Fitting a minibinder to an Arc-like DNA binding domain-containing protein from Bacteroidaceae

The site on this protein poses a problem of mixed chemistry. An exposed loop lies among helices that carry acidic, basic and aromatic side chains, so a binder has to suit charged and greasy surfaces at once, and replace the hydrogen bonds of any water it displaces. Every structure and binding outcome here is computed, and nothing is measured.

Target sequence, possibly one domain of the full protein: MAAKETKTVTLRLPKEMVEYLTRENESINQAIIDEISRARQMKLIALLELKGIFSKNEWIFFADAFNGTLYEDFMCGNVNIFIADIEDAERYENKATMHKVDLKELIAKLKKLHGANINAIYERINDYWENYEKIDIEKWADF

Starting design, an 81-residue minibinder: SQEAIDAANKYRVTDLLDNLAYALKKYKDILKPGDYERFLKAHEENKALFDEGNPKKYKEIEKRLRQVFKDVRVAYERAQQ

The target's loop runs from N67 to L70. Its helices supply the acidic D64, E72, D73, D85 and E133, the basic R91 and K95, and the aromatic W129 and Y132. The binder meets the site mainly with helices 1 and 3. Each mutant is made from the best design so far and compared with it.

Mutant 1. R to M at position 66 is predicted to weaken binding greatly. In the starting design, R66 on binder helix 3 hydrogen bonds to target N67 and rests against target W129. With methionine there, the model finds no reliable placement for the binder. Methionine keeps a long, flexible chain but has no charge or hydrogen bond donor, which suggests that the polar tip of arginine matters here. The starting design stays.

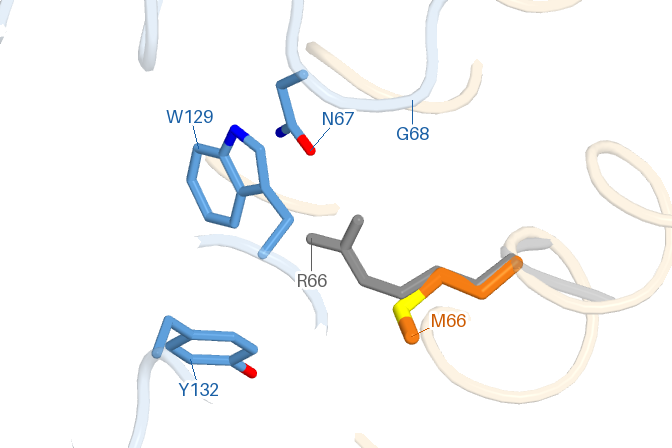
R66M overlaid on the earlier design's pose, with the old side chain gray, the new one orange, and target N67, G68, W129 and Y132 blue. Only one of the repeated predictions is pictured each time, with dashes for its possible hydrogen bonds; a bond that most other predictions lack is treated as absent in the text.

Mutant 2. With N to Y at position 19 and A to L at position 23, the modelled binder seems much weaker. Both positions are on helix 1, where N19 hydrogen bonds to the backbone of target N67 and to target R91, and A23 only grazes target L70. The mutant has no dependable bound structure. The larger side chains may crowd the loop, though their effects cannot be separated, and neither is kept.

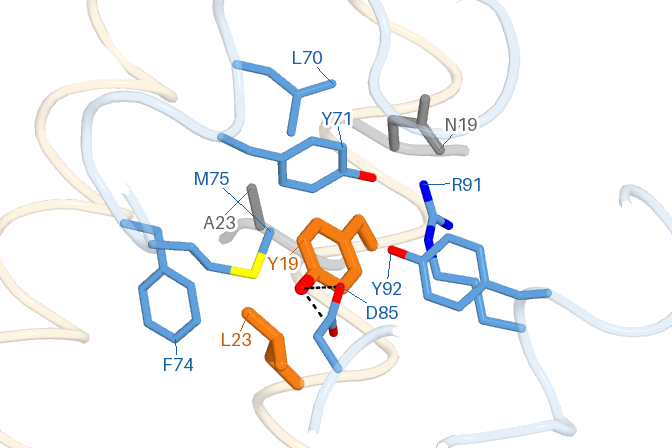
N19Y and A23L, with target L70, Y71, D85, R91 and Y92.

Mutant 3. The model estimates that E to F at position 77 boosts binding. This position lies in a binder loop beyond helix 3, and neither residue keeps a consistent contact with the target, so contacts do not explain the gain. Removing a negative charge may help against a site with many acidic residues, but that is conjecture. This mutant becomes the best design so far.

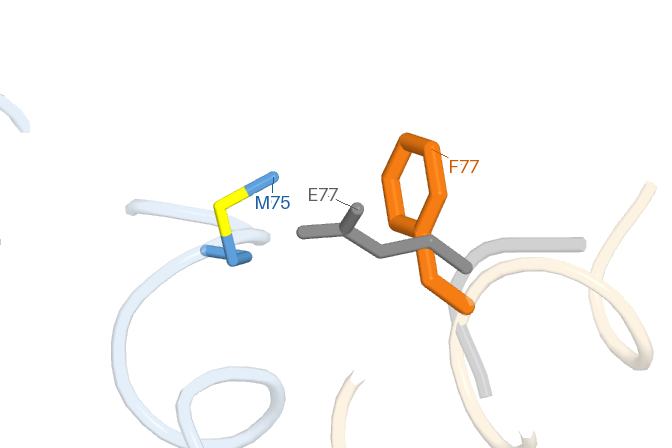
E77F, with target M75.

Mutant 4. Helix 1 is altered by R to N at position 12, L to N at position 16 and A to D at position 23, and its predicted grip loosens sharply. Binder R12 had lain against target W129 and Y132 and hydrogen bonded to Y132, while binder L16 had covered target N67. The mutant's position on the target is now uncertain. Less nonpolar surface and a new charge beside target L70 are both plausible costs. The mutations are dropped.

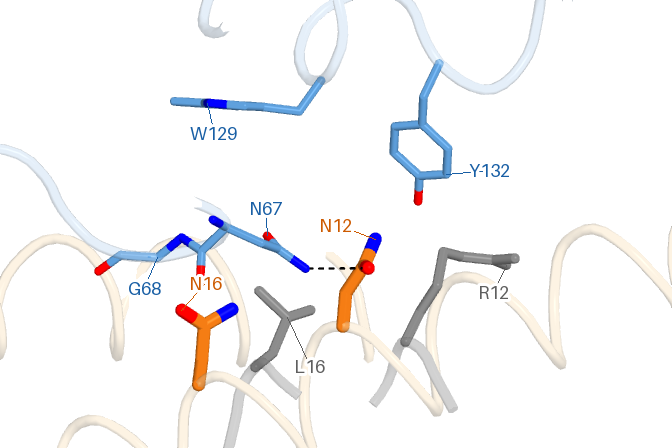
R12N and L16N, with target N67, G68, W129 and Y132.

Mutant 5. For L to F at position 16 with N to Q at position 19, estimated affinity is far below that of the best design so far. Both original binder residues meet target N67, L16 by packing and N19 through a hydrogen bond to its backbone. Each replacement is chemically similar but larger, and no trustworthy complex emerges. Space beside the loop may be tight, and the pair is discarded.

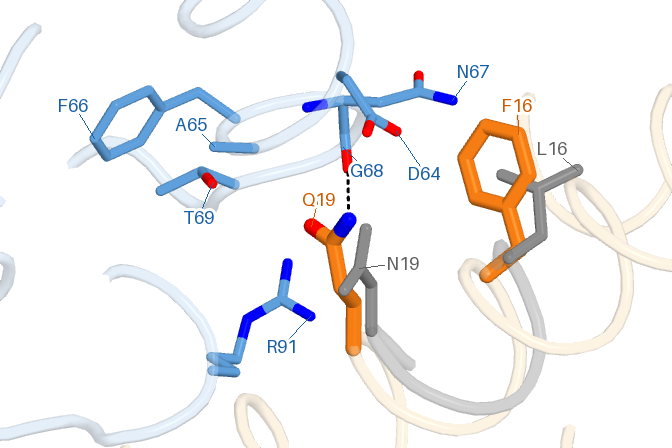
N19Q and L16F, with target D64 through T69 and R91.

Mutant 6. The predicted effect of N to P at position 19, R to V at position 66 and F to Y at position 69 is a large loss of binding. The mutant gives up the side chains through which binder N19 and R66 bond to target N67, and adds a hydroxyl to binder F69, which had rested on target G68 and L70. Proline also tends to break a helix. Any of these could explain why the model cannot settle on a complex, and none is retained.

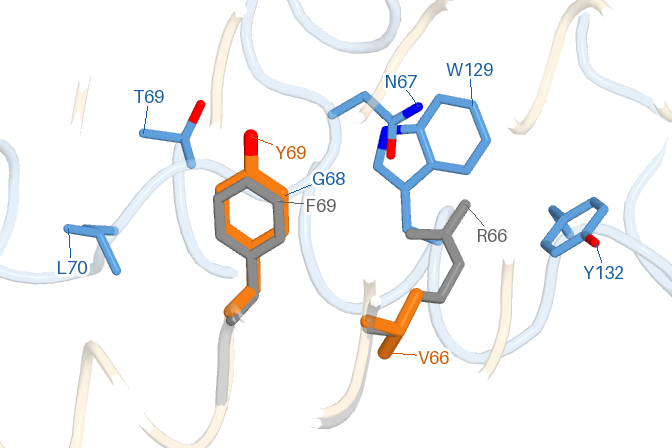
F69Y and R66V overlaid on the earlier design's pose, with target N67 through L70, W129 and Y132.

Mutant 7. Modelled with R to L at position 12 and R to F at position 66, the binder appears far weaker. Both arginines had touched target W129, with R12 hydrogen bonding to target Y132 and R66 to target N67. Greasy side chains might seem suited to an aromatic patch, but these cannot make those bonds, and no reliable binding mode is found. Mutant 1 suggests that losing R66 could be enough. Both arginines stay.

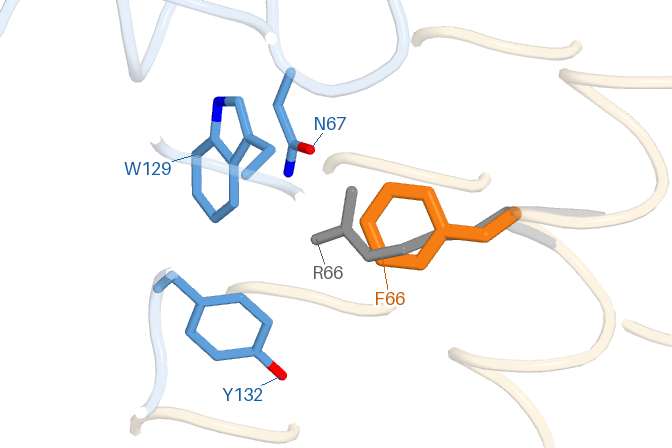
R66F overlaid on the earlier design's pose, with target N67, W129 and Y132.

Mutant 8. By the model's estimate, R to K at position 12, K to L at position 59 and F to I at position 77 greatly diminish binding. K59, on binder helix 3, had formed a salt bridge with target E133 and a hydrogen bond with target Y132, neither of which leucine can make. Lysine at 12 keeps the charge but lacks the flat end that arginine can lay against a ring, and F77 had no lasting contact to lose. With the complex unresolved, the cause is open, and the set is dropped.

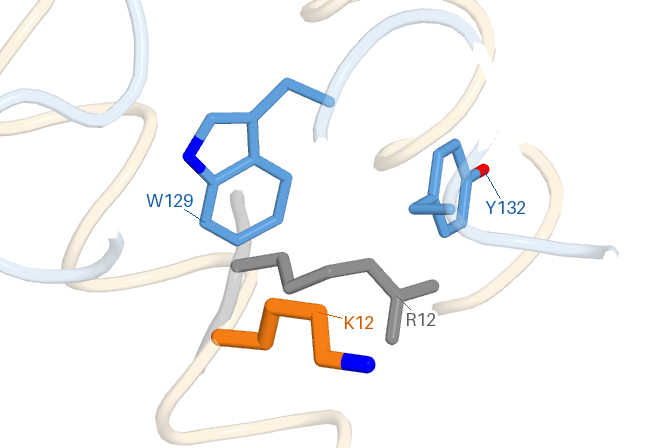
R12K, with target W129 and Y132.

Mutant 9. The binder takes R to L at position 12, D to K at position 15 and R to Y at position 73, and its computed hold becomes much looser. D15 on helix 1 had sat near the like-charged target D64, but it also bonded to target N67 and paired with target K95. Lysine could relieve one repulsion only to create another. Binder R12 also loses its polar end, while binder R73 had only brushed target L70 and Y71. No credible complex forms, and nothing is carried forward.

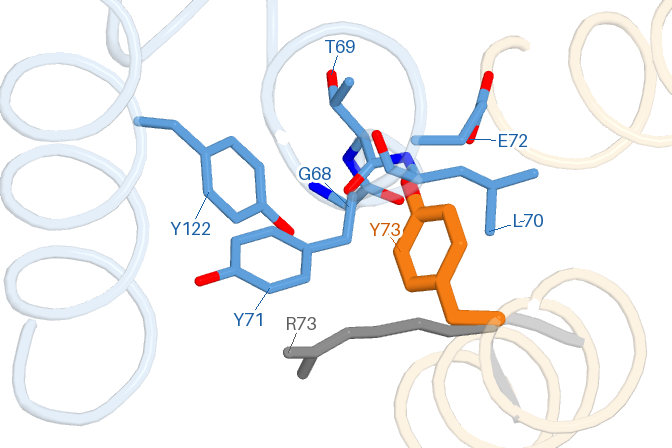
R73Y overlaid on the earlier design's pose, with target G68 through E72 and Y122.

Mutant 10. With Y to F at position 27, estimated affinity is close to that of the best design so far. Y27 on binder helix 1 leans on target L70 and hydrogen bonds to target D73. Phenylalanine keeps the packing and loses the bond, so the hydroxyl seems to add little, perhaps because water serves D73 about as well. With no gain, Y27 stays.

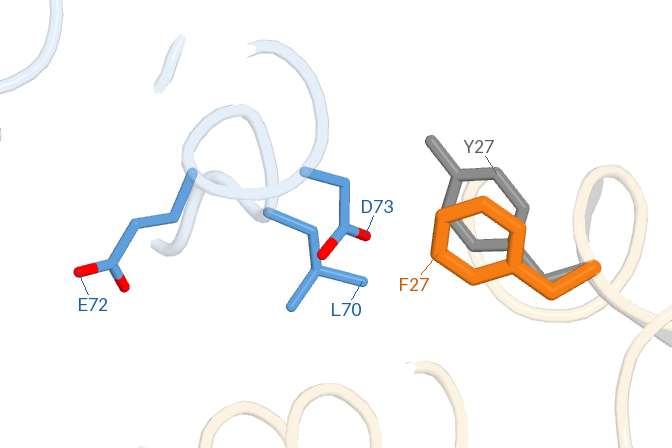
Y27F, with target L70, E72 and D73.

Mutant 11. R to Y at position 73, on its own, is predicted to weaken binding. Where R73 on binder helix 3 skimmed target L70 and Y71, tyrosine packs against target E72 and M75. Elsewhere, binder Y22 loses a hydrogen bond to target D85. The new packing does not pay off, possibly because a bulky ring shifts the way the binder sits. The mutation is not kept.

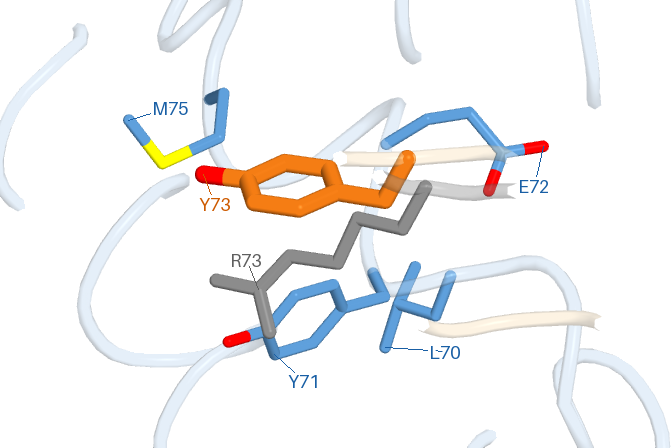
R73Y, with target L70, Y71, E72 and M75.

Mutant 12. The mutant with Y to E at position 27, E to D at position 62 and F to Y at position 69 looks far weaker in the model, which cannot place it with confidence. Glutamate at 27 replaces a ring that covered target L70 and brings a negative charge toward target D73. Aspartate shortens E62 on binder helix 3, which had packed against and bonded to target Y132. Tyrosine at 69 adds polarity near target G68 and L70. Each is a possible liability, and all are discarded.

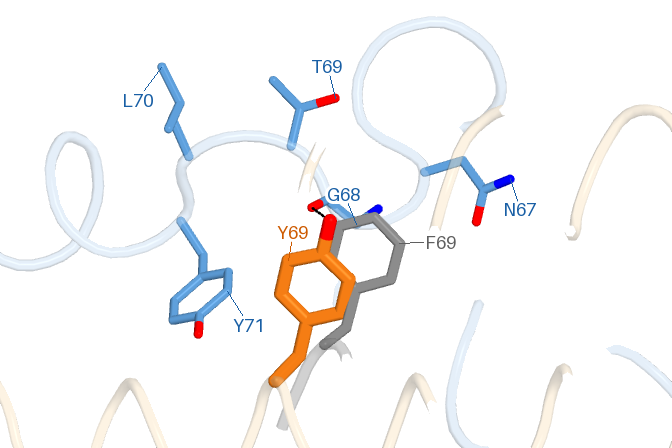
F69Y, with target N67 through Y71.

Mutant 13. The model estimates that Y to N at position 11 with N to Q at position 19 diminishes binding severely. Y11 on binder helix 1 had packed on target D64 and hydrogen bonded to it and to target K95, whereas asparagine makes no persistent contact. Binder Q19 bonds to the backbone of target A65, N67 and T69 and to the T69 side chain, but no longer to target R91. The bond from binder Y22 to target D85 also goes. New hydrogen bonds evidently do not guarantee a better design, and the pair is dropped.

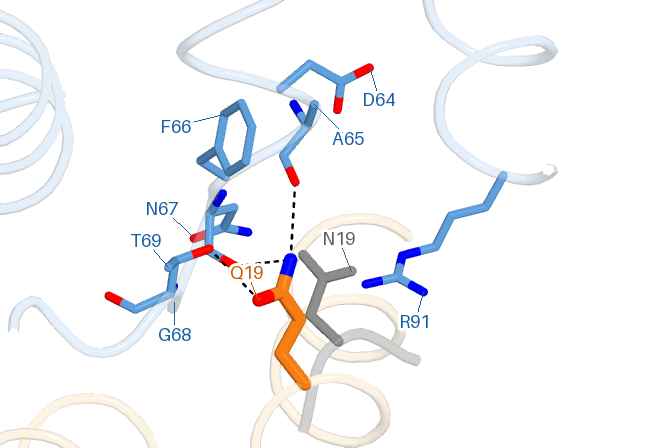
N19Q, with target D64 through T69 and R91.

Mutant 14. Helix 3 is altered by R to F at position 66 and F to L at position 69, and the predicted grip slackens greatly. Phenylalanine cannot replace the bond from binder R66 to target N67, and leucine offers a less flat surface to target G68 and L70. The bound arrangement is again uncertain, as with every replacement of R66 up to here. Neither mutation is kept.

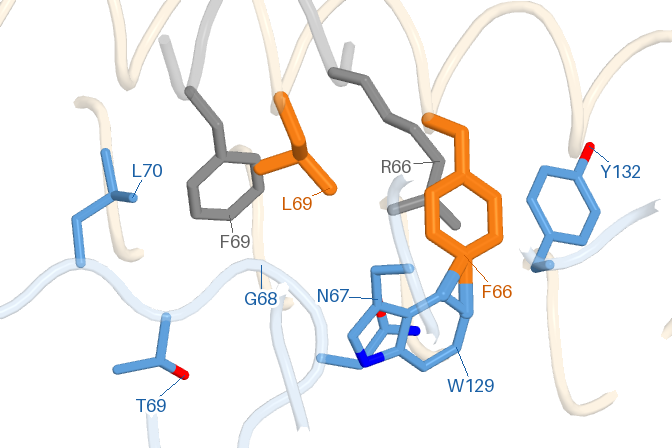
R66F and F69L, with target N67 through L70, W129 and Y132.

Mutant 15. With R to N at position 73 and F to P at position 77, estimated affinity is higher than that of the best design so far. In place of the glancing contact of R73, binder N73 packs on target L70 and hydrogen bonds to the backbone of target Y71. A short amide may suit this edge of the loop better than a long or bulky side chain. Binder P77, like F77, has no regular contact, but could stiffen its own loop, so the credit cannot be assigned. The bond from binder Y22 to target D85 is lost here too, which makes it a poor explanation for mutants 11 and 13. Both mutations are carried forward.

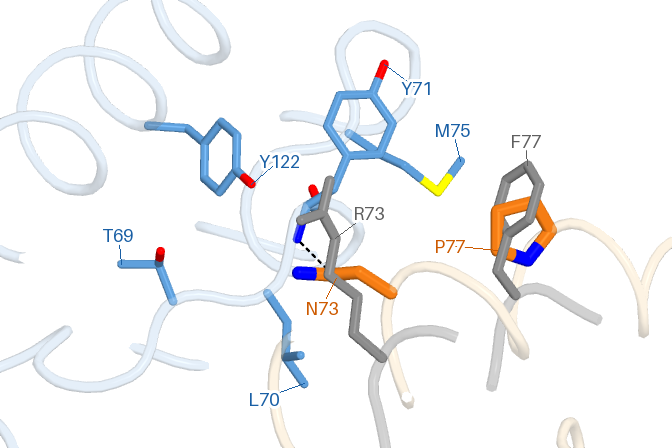
R73N and F77P, with target T69, L70, Y71, M75 and Y122.

Mutant 16. The predicted effect of Y to K at position 11, R to S at position 12 and D to S at position 15 is to strengthen binding. Binder K11 gives up the contacts of Y11 with target D64 and K95. Binder S12 still packs on target W129 and Y132, and trades the bond to Y132 for bonds to target N67 from its side chain and backbone. Binder S15 packs against and bonds to N67, shedding both the salt bridge with K95 and the like-charge encounter with D64.

The interface also shifts elsewhere. Binder I5 now meets target E133, and binder A8 and N9 meet target Y132, while binder K26, Y27 and K59 lose contacts with target D73, L70 and Y132, respectively. Small side chains may let helix 1 settle closer, though no mutation is tested alone. Earlier losses involving positions 11, 12 and 15 thus did not mean that the original residues were essential. This mutant becomes the best design so far.

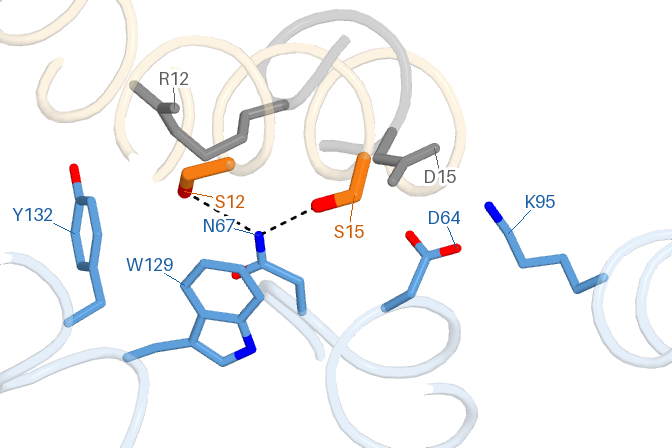
R12S and D15S, with target D64, N67, K95, W129 and Y132.

Mutant 17. Modelled with I to V at position 5, N to T at position 19 and R to H at position 66, the binder seems far weaker. Binder N19 had by now been bonding to the backbone of target D64, A65 and N67 as well as to target R91. Threonine probably cannot reproduce that network, histidine may fall short of the bond from R66 to target N67, and valine trims the side chain that touched target E133. No dependable complex results, and the mutations are dropped.

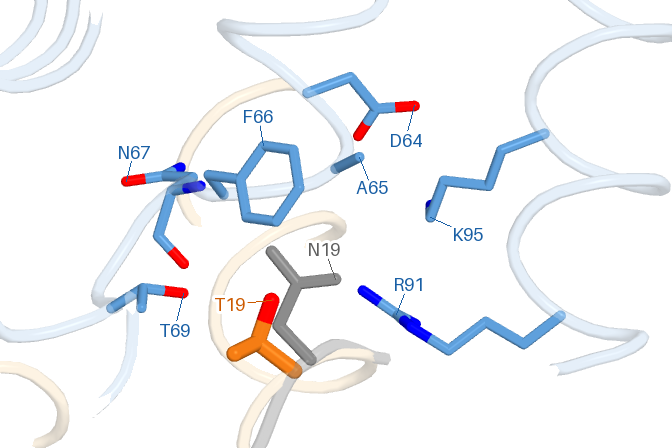
N19T overlaid on the earlier design's pose, with target D64 through N67, T69, R91 and K95.

Mutant 18. The model estimates that F to M at position 69 with P to F at position 77 leaves binding about the same. Binder M69 covers target G68 as phenylalanine did, binder F77 now touches target E72, and binder Y22 gains packing on target Y92. The added contacts bring no net benefit, although opposing effects could cancel. The pair is not kept.

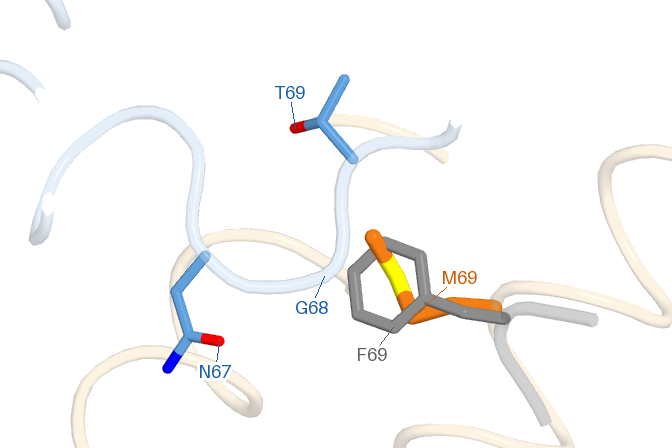
F69M, with target N67, G68 and T69.

The best design overall is mutant 16, which differs from the start by Y11K, R12S, D15S, R73N and E77P. It is predicted to bind far better than the starting design, and its interface is modelled with confidence.

Final design: SQEAIDAANKKSVTSLLDNLAYALKKYKDILKPGDYERFLKAHEENKALFDEGNPKKYKEIEKRLRQVFKDVNVAYPRAQQ

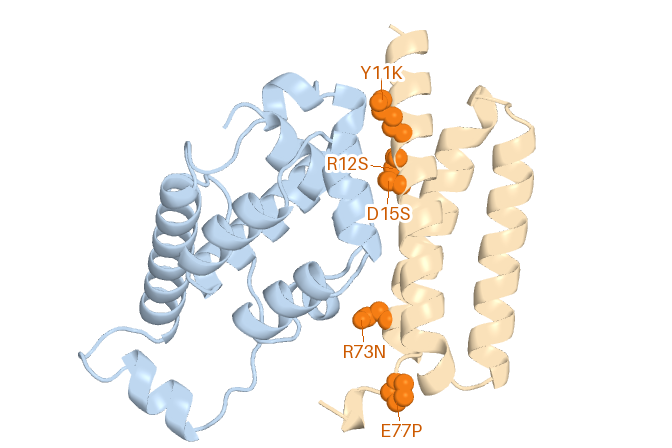
The final complex, with the target pale blue, the binder pale orange and the side chains that differ from the start as orange spheres.

The predictions favor a binder that surrounds target N67 with well-placed polar groups. Binder R66 has the most direct support, since replacing it alone is very costly. Binder N19 suits the nearby backbone and target R91, and every mutant that changes it fares much worse, although always alongside other mutations. Serines at 12 and 15, introduced together with K11, add hydrogen bonds to N67, and L16 packs over it.

Around this center, the favored design covers target W129 and Y132 with binder S12, helped at Y132 by A8, N9 and E62. It matches charges by setting binder K59 against target E133, and binder D18 against target R91 and K95. Along the loop, the predictions favor a nonpolar F or M at 69 over target G68, a ring at 27, and a compact N at 73 against target L70, with P or F rather than E at 77. They argue against greasy replacements for R66, tyrosine at 73 and, less directly, extra bulk at 16 and 19. Added contacts alone are a poor guide to predicted binding at this site.